Side-chain edits in a minibinder against a lambda-family phage holin

The target was a lambda-family phage holin from Enterobacterales: MEISKTLLTELMPWIKENKTALGYAFTGGTMAVLRCIYRGESFKNTCAEGGMCALVAFGISEILTALDLQPELAFPASVFLGYVGISSIMKFSRLKSDMINQDKK

The starting design was an 84-residue minibinder: NPEEKEKMMKMLLLYVHLGFLIYFAVVNGDDEAAYEIHEALETVIENADEEGAAEVLEEYLDYYKDSDDPFFKTHYGLAKKVLN

Modelled complex:
Amino acid sequence: MEISKTLLTELMPWIKENKTALGYAFTGGTMAVLRCIYRGESFKNTCAEGGMCALVAFGISEILTALDLQPELAFPASVFLGYVGISSIMKFSRLKSDMINQDKK
Amino acid sequence: NPEEKEKMMKMLLLYVHLGFLIYFAVVNGDDEAAYEIHEALETVIENADEEGAAEVLEEYLDYYKDSDDPFFKTHYGLAKKVLN
Repeated sequence: MEISKTLLTELMPWIKENKTALGYAFTGGTMAVLRCIYRGESFKNTCAEGGMCALVAFGISEILTALDLQPELAFPASVFLGYVGISSIMKFSRLKSDMINQDKK
Repeated sequence: NPEEKEKMMKMLLLYVHLGFLIYFAVVNGDDEAAYEIHEALETVIENADEEGAAEVLEEYLDYYKDSDDPFFKTHYGLAKKVLN
């Protein structure tokens, strides 16, 4: 029985169609896994961060376009996203907002 | 249990790099290599075989070692660190 071979055969055209985006996804996902290993995170957290960063890196060219940035930044942006992580970016956003609010007092 | 956690994380990295090699084989039109790496990955995952995963990874890194592809060169360097 060759169920797994059949699945790969069905995915091959999609992989070829999305080769560049998948390259970014593997880059971002790998960096996220390495970051989690350095931080000593759990296996489940490492898989989740790797998957999330890979999915975001898959669309990194579209994200850069939406931010009015150059698409040639896609490779370094994929690396940066994996190394920093989505949760760290959101943490910095909250901290910056808190600092602004405290200054108004 | 830090040594067991580190071993599990190393296995995860080996699996990620093998997944990259399946992707790379498909992109280069080397469908037979893609099927071979895929079958080997399934076997090492089912058996939790770290040594087997490392051997397959090293074999196919050498198979593509002369590639100029920038994604491959990046992952080659990272994969070699995992193997050493």

The site was mostly helical and largely hydrophobic. Binder helix 1 ran from the target's Phe43 and Ile37, past Phe26, to Met12 and Leu8. Helix 2 lay against the target's N-terminal stretch, from Ser4 to Lys16, while helix 4 met its Gly23 to Leu34 segment and Phe75.

All structures and outcomes here were computed, and no affinity was measured. Each variant was built on and compared with the best design so far, called the reference, which at first was the starting design. Edits always refer to the binder.

1. The edit p.Met9Lys replaced a helix 1 methionine that rested against the target's Ile37, Ser42, Phe43 and Thr46. It was predicted to be very harmful. No reliable binding pose emerged, so there were no new contacts to read. Lysine is about as long and flexible as methionine, but its charge was probably costly to bury in this mostly nonpolar patch.

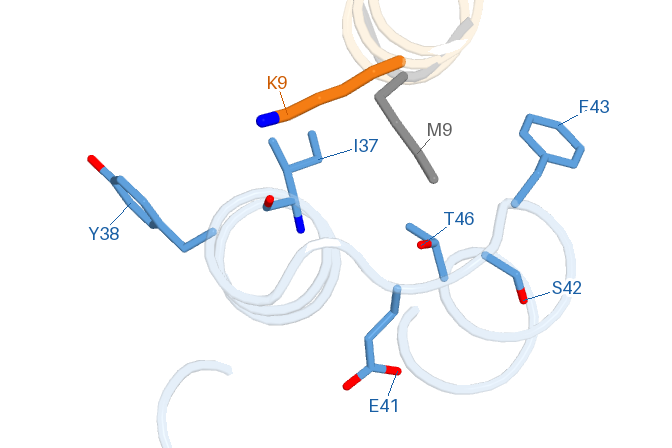
The edit p.Met9Lys is overlaid on the reference pose near target Ile37, Ser42, Phe43 and Thr46, with the old side chain gray, the new one orange and target residues blue. Here and below, any dashes link polar atoms that lie close in one sampled model; the text follows the consensus of the predictions, so the two can differ.

2. With p.Tyr23Asn, helix 1 exchanged a tyrosine that touched target Lys19, Leu22, Gly23 and Phe26 and hydrogen-bonded to the Lys19 backbone. The variant underperformed badly in silico, and its placement on the target was uncertain. Asparagine can form hydrogen bonds too, but it was likely too short to reach that backbone or cover the surface beneath the ring.

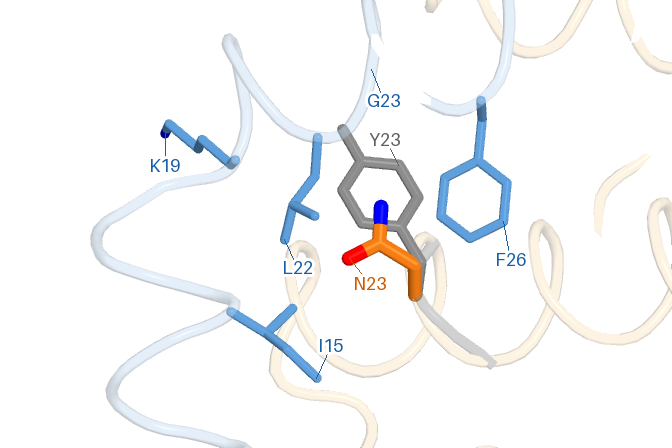
Target Lys19, Leu22, Gly23 and Phe26 surround p.Tyr23Asn, shown on the reference pose.

3. This variant combined p.Val27Ile in helix 1 with p.Tyr35Glu in helix 2. The valine had touched target Lys19, while the tyrosine lay against target Lys5, Leu8 and Met12 and hydrogen-bonded to Thr9. The result was expected to be a much weaker binder, and no dependable complex was modelled. Trading a ring for a carboxylate was the more drastic change, though this pair alone could not assign the blame.

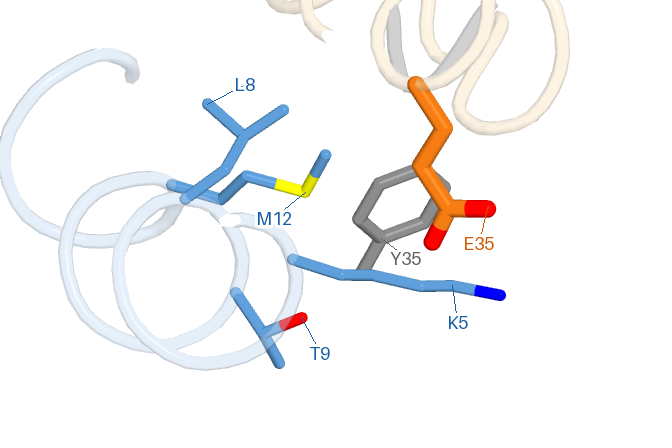
The p.Tyr35Glu edit is laid onto the reference pose beside target Lys5, Leu8, Thr9 and Met12.

4. Next, p.Tyr35Glu was made alone, replacing the same ring beside target Lys5, Leu8, Thr9 and Met12. In silico it underperformed by a wide margin, with no trustworthy pose. The glutamate was therefore damaging without the isoleucine at binder position 27. Any attraction to target Lys5 apparently could not repay the loss of aromatic packing on Leu8 and Met12.

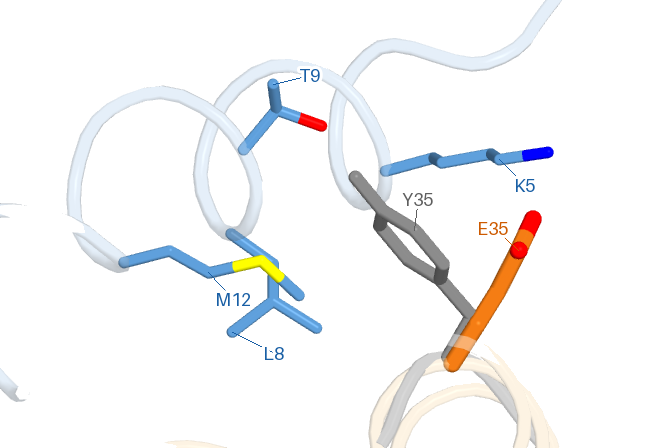
The single edit p.Tyr35Glu appears on the reference pose with target Lys5, Leu8, Thr9 and Met12.

5. Two helix 1 edits came together, p.Gly19Leu and p.Val27Glu. The glycine had only grazed target Phe26, and the valine leaned on target Lys19. The pair was predicted to be strongly harmful and left the binding mode unresolved. Glutamate near lysine can look attractive, but valine may have suited the lysine's hydrocarbon stem better. Neither edit was tested alone, so that remained an inference.

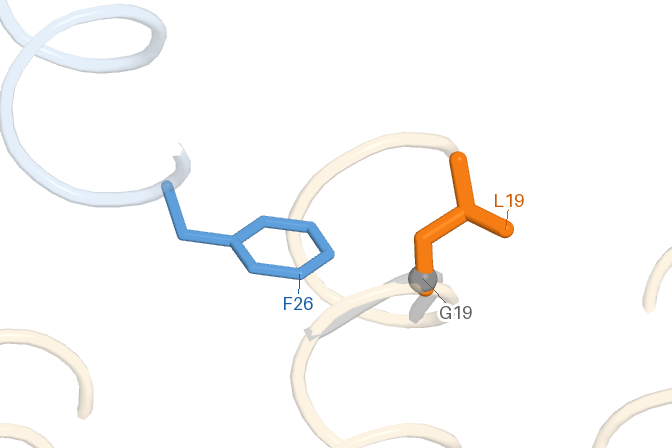
Target Phe26 is drawn beside p.Gly19Leu, overlaid on the reference pose.

6. The edits p.Leu12Lys and p.Glu42Lys put lysines into helices 1 and 2. The leucine had nestled among target Val33, Phe43, Thr46 and Cys47, and the glutamate hydrogen-bonded to target Ser4. A far weaker binder was expected from this combination, which could not be placed with confidence. Burying a charge at position 12 was a plausible cause, although losing the serine hydrogen bond may have contributed.

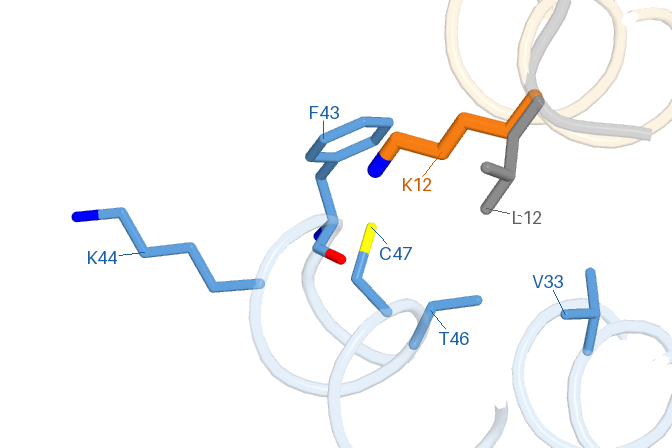
On the reference pose, p.Leu12Lys sits among target Val33, Phe43, Thr46 and Cys47.

7. Near the start of helix 1, p.Lys5His changed a lysine that hydrogen-bonded to the backbone of target Gly40 and Glu41. This variant outperformed the reference in silico and took its place. Histidine kept the bond to Glu41, gave up the one to Gly40 and settled against target Ser42. A compact ring may have fitted this loop with less loss of flexibility than a long lysine chain.

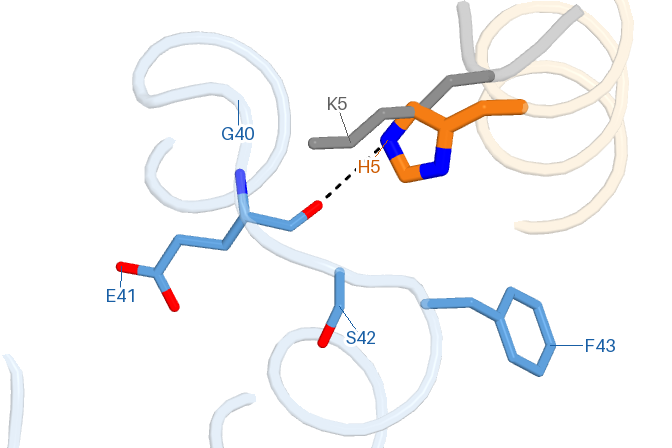
The edit p.Lys5His is shown with target Gly40, Glu41, Ser42 and Phe43.

8. With binder His5 carried forward, p.Ile22Tyr in helix 1 was paired with p.Ala34Gln in helix 2. The isoleucine had contacted target Leu8, and the alanine lightly brushed target Leu8 and Met12. Together the edits were predicted to be very harmful. No convincing pose remained to explain why, but both added bulk and polarity beside the same nonpolar target residues, so crowding was a reasonable guess.

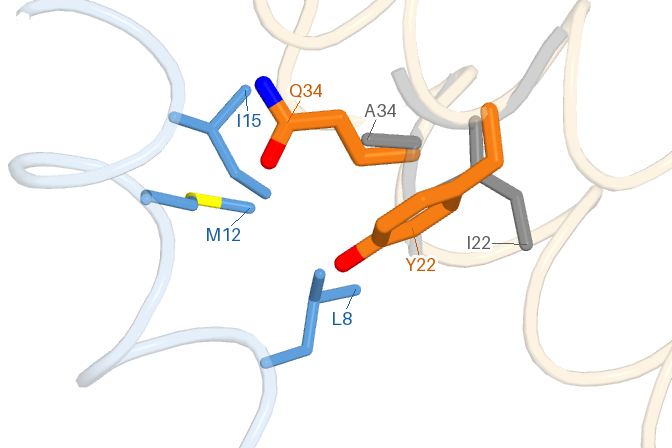
Both p.Ile22Tyr and p.Ala34Gln are overlaid on the reference pose near target Leu8, Met12 and Ile15.

9. The edit p.Tyr23Phe removed only a hydroxyl. In the current reference, this tyrosine touched target Ile15, Lys19, Leu22, Gly23 and Phe26 and hydrogen-bonded to the Lys19 backbone. The variant was expected to be a weaker binder. Phenylalanine kept the same packing partners but lost the hydrogen bond. The drop was smaller than with asparagine, suggesting that ring and hydroxyl each contributed.

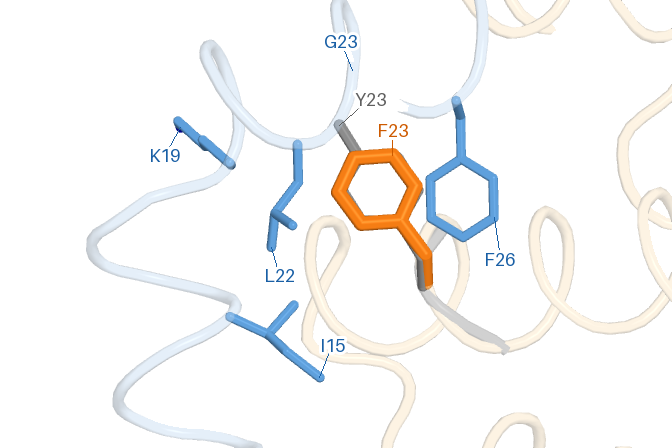
Target Ile15, Lys19, Leu22, Gly23 and Phe26 frame p.Tyr23Phe.

10. Leucines entered at two positions through p.Ile22Leu and p.Asp31Leu. The isoleucine had touched target Leu8, while the helix 2 aspartate lay against target Met12 and formed a salt bridge with Lys16. This variant underperformed severely in silico and gave no reliable complex. Leucine cannot make that salt bridge, which offered a likely reason, but the altered branching at position 22 could also have mattered.

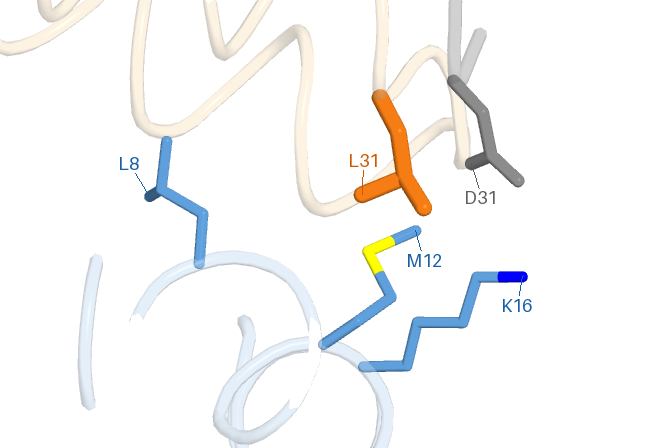
The edit p.Asp31Leu is drawn with target Leu8, Met12 and Lys16.

11. Here p.Tyr23Phe was joined by p.Leu78Ile. The tyrosine had covered the target from Ile15 to Phe26 and bonded to its Lys19 backbone, and the helix 4 leucine touched target Leu34. The combination was predicted to be harmful. Isoleucine reached target Thr30 as well as Leu34, and binder Leu13 picked up target Val33, but the hydrogen bond was again missing. The added packing apparently did not make up for it.

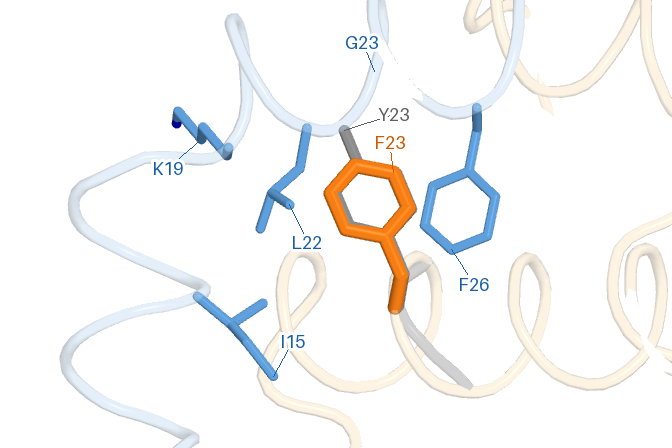
The p.Tyr23Phe edit of this pair appears with target Ile15, Lys19, Leu22, Gly23 and Phe26.

12. The edits p.Tyr35Lys and p.Phe71Tyr altered two aromatic residues. The tyrosine had engaged target Lys5, Leu8, Thr9 and Met12, and the helix 4 phenylalanine sat against target Gly23, Tyr24 and Phe75. The variant was expected to bind much more weakly, and its pose was uncertain. Like glutamate earlier, lysine put a charge where the position 35 ring had been, a plausible cause, though the new hydroxyl at position 71 could not be excluded.

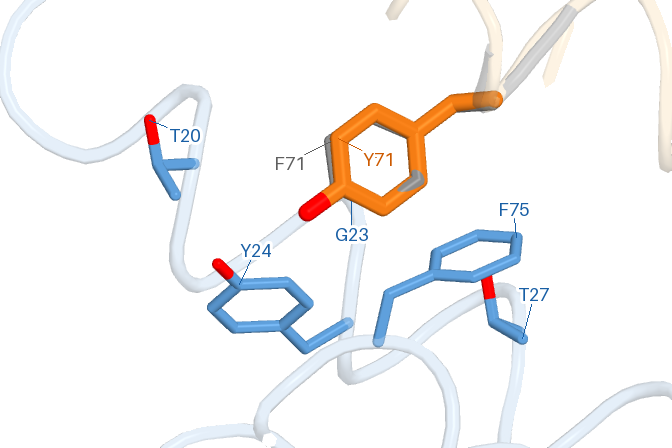
Laid onto the reference pose, p.Phe71Tyr faces target Gly23, Tyr24 and Phe75.

13. On its own, p.Phe71Gln put an amide in place of the ring that met target Gly23, Tyr24 and Phe75. It underperformed heavily in silico. Glutamine still touched Gly23 and Phe75 but no longer Tyr24, and elsewhere binder Ile22 lost contact with target Leu8. A flat, nonpolar ring probably fitted better over the exposed glycine and between its aromatic neighbours.

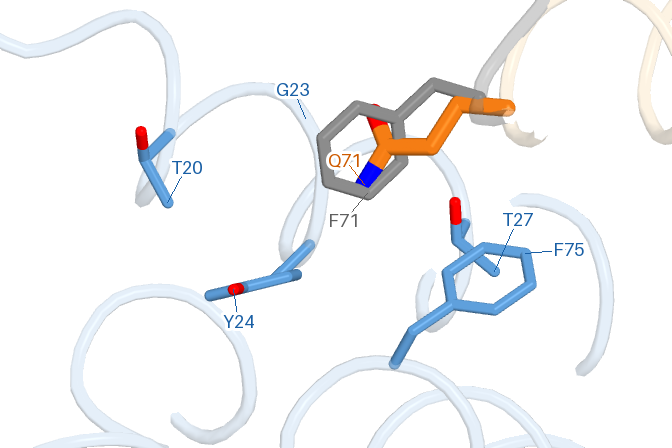
The edit p.Phe71Gln is shown among target Thr20, Gly23, Tyr24, Thr27 and Phe75.

14. The edit p.Asp31Arg reversed the charge of the aspartate that touched target Met12 and paired with target Lys16. It was predicted to be highly harmful, and no credible arrangement of the two chains emerged. Arginine presumably turned attraction to Lys16 into repulsion, and its greater size may have added to the difficulty.

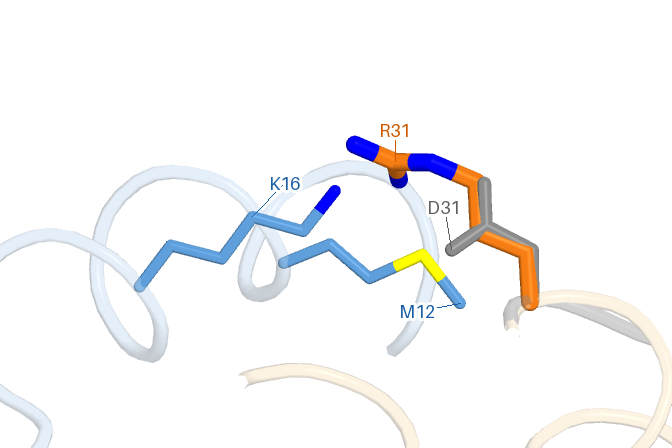
Target Met12 and Lys16 flank p.Asp31Arg, overlaid on the reference pose.

15. In helix 1, p.Val16Ile accompanied p.Gly19Leu. The valine had only skimmed target Phe26 and Thr30, and the glycine scarcely reached Phe26. The pair outperformed the reference in silico, and both edits were kept. Binder Ile16 now met target Val33, as did binder Leu13, and binder Leu19 rested on Phe26. Meanwhile binder Leu12 lost target Thr46, and binder Tyr23 lost target Gly23. Filling spare space with nonpolar groups probably helped, and replacing glycine may have steadied the helix, but neither edit could be credited alone. The result also pointed suspicion at p.Val27Glu in variant 5.

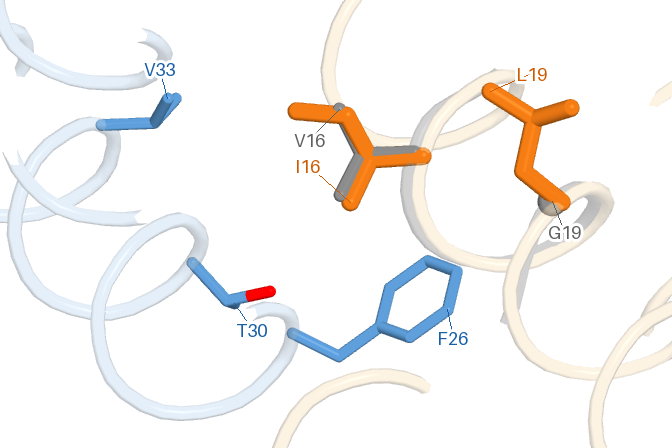
The edits p.Val16Ile and p.Gly19Leu are drawn with target Phe26, Thr30 and Val33.

16. On this updated reference, p.Val26Gln changed a helix 1 valine tucked against target Met12, Ile15 and Lys16. A much weaker binder was predicted, with no dependable pose to inspect. The spot likely suited a compact hydrophobic group, whereas glutamine needed more room and hydrogen-bond partners for its amide.

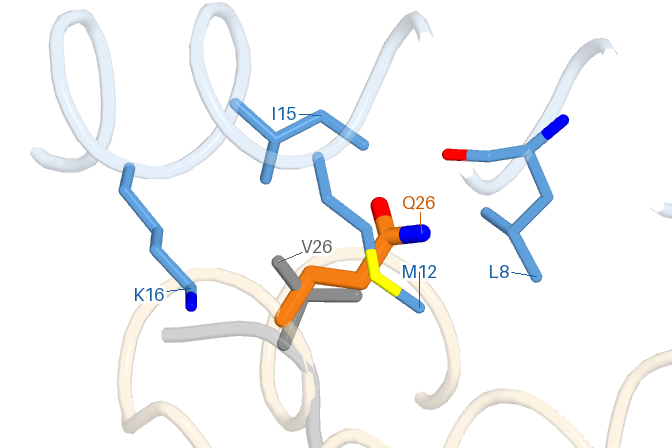
The edit p.Val26Gln is superimposed on the reference pose near target Met12, Ile15 and Lys16.

17. In helix 2, p.Glu39Phe replaced a glutamate that made only glancing contact with target Met1. The edit was predicted to be harmless but brought no clear gain, so the reference kept its glutamate. Phenylalanine found no lasting contact with the target. The target's chain end probably offered too little ordered surface to hold a ring.

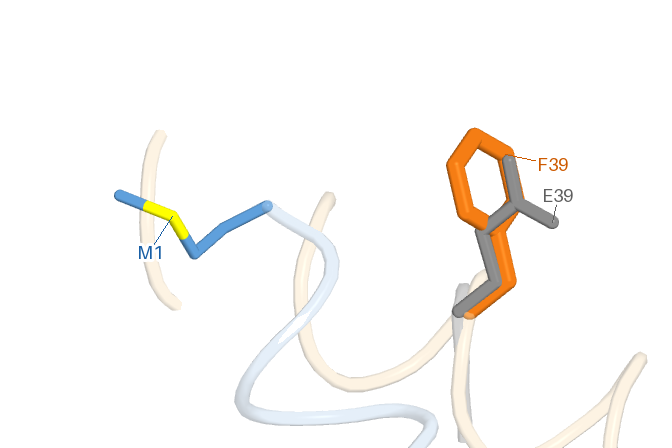
Target Met1 is shown with p.Glu39Phe.

18. The edit p.Thr74Phe enlarged a helix 4 threonine that touched target Phe75. It was predicted to be helpful, and the variant became the reference. The ring kept that contact and extended to target Thr27, Met31 and Val79, while the binder's neighbouring His75 gained a hydrogen bond to Thr27. Unlike position 39, this position seemed to face a largely nonpolar surface that the smaller residue had left uncovered.

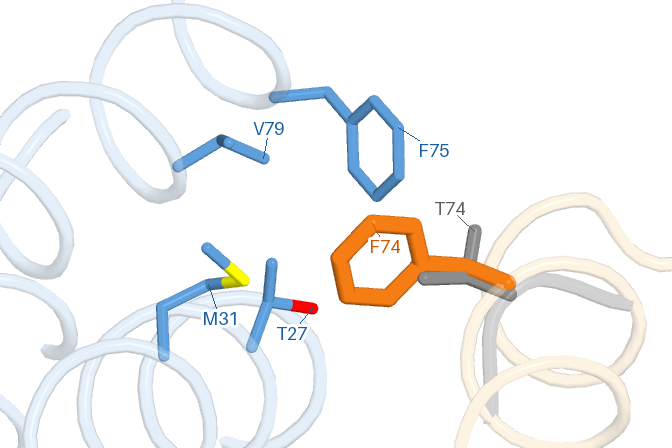
The edit p.Thr74Phe appears among target Thr27, Met31, Phe75 and Val79.

The best design overall was variant 18, which carried p.Lys5His, p.Val16Ile, p.Gly19Leu and p.Thr74Phe. It far outperformed the starting design in silico, and its interface was modelled with confidence.

Its sequence was: NPEEHEKMMKMLLLYIHLLFLIYFAVVNGDDEAAYEIHEALETVIENADEEGAAEVLEEYLDYYKDSDDPFFKFHYGLAKKVLN

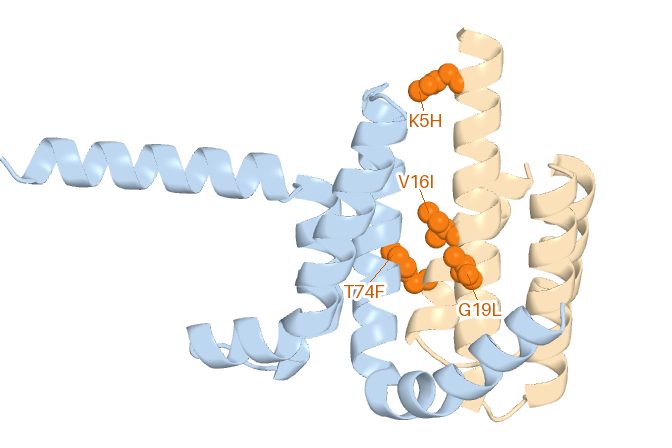
The whole final complex shows the target in pale blue and the binder in pale orange, with the side chains that differ from the start as orange spheres.

Against this target, the predictions favored a long hydrophobic face with a few well-placed polar groups. On binder helix 1, that meant nonpolar residues at positions 9 and 12 near target Phe43, the Ile16 and Leu19 pair against target Val33 and Phe26, and a compact valine at position 26. Aromatic rings were preferred at binder positions 23, 35, 71 and 74. The first two were tyrosines that also hydrogen-bonded to the target's Lys19 backbone and Thr9, and the latter two were phenylalanines beside target Phe75. Among polar residues, the models favored binder Asp31 opposite target Lys16 and binder His5 at the target's Glu41 and Ser42 loop.

The predictions argued against putting charges or amides into the hydrophobic face, removing the hydroxyl of binder Tyr23, or placing a positive charge opposite target Lys16. Edits at binder positions 12, 22, 27, 34, 42 and 78 came only in pairs, so their individual preferences stayed uncertain. Added bulk was favored where it was nonpolar and had uncovered target surface within reach.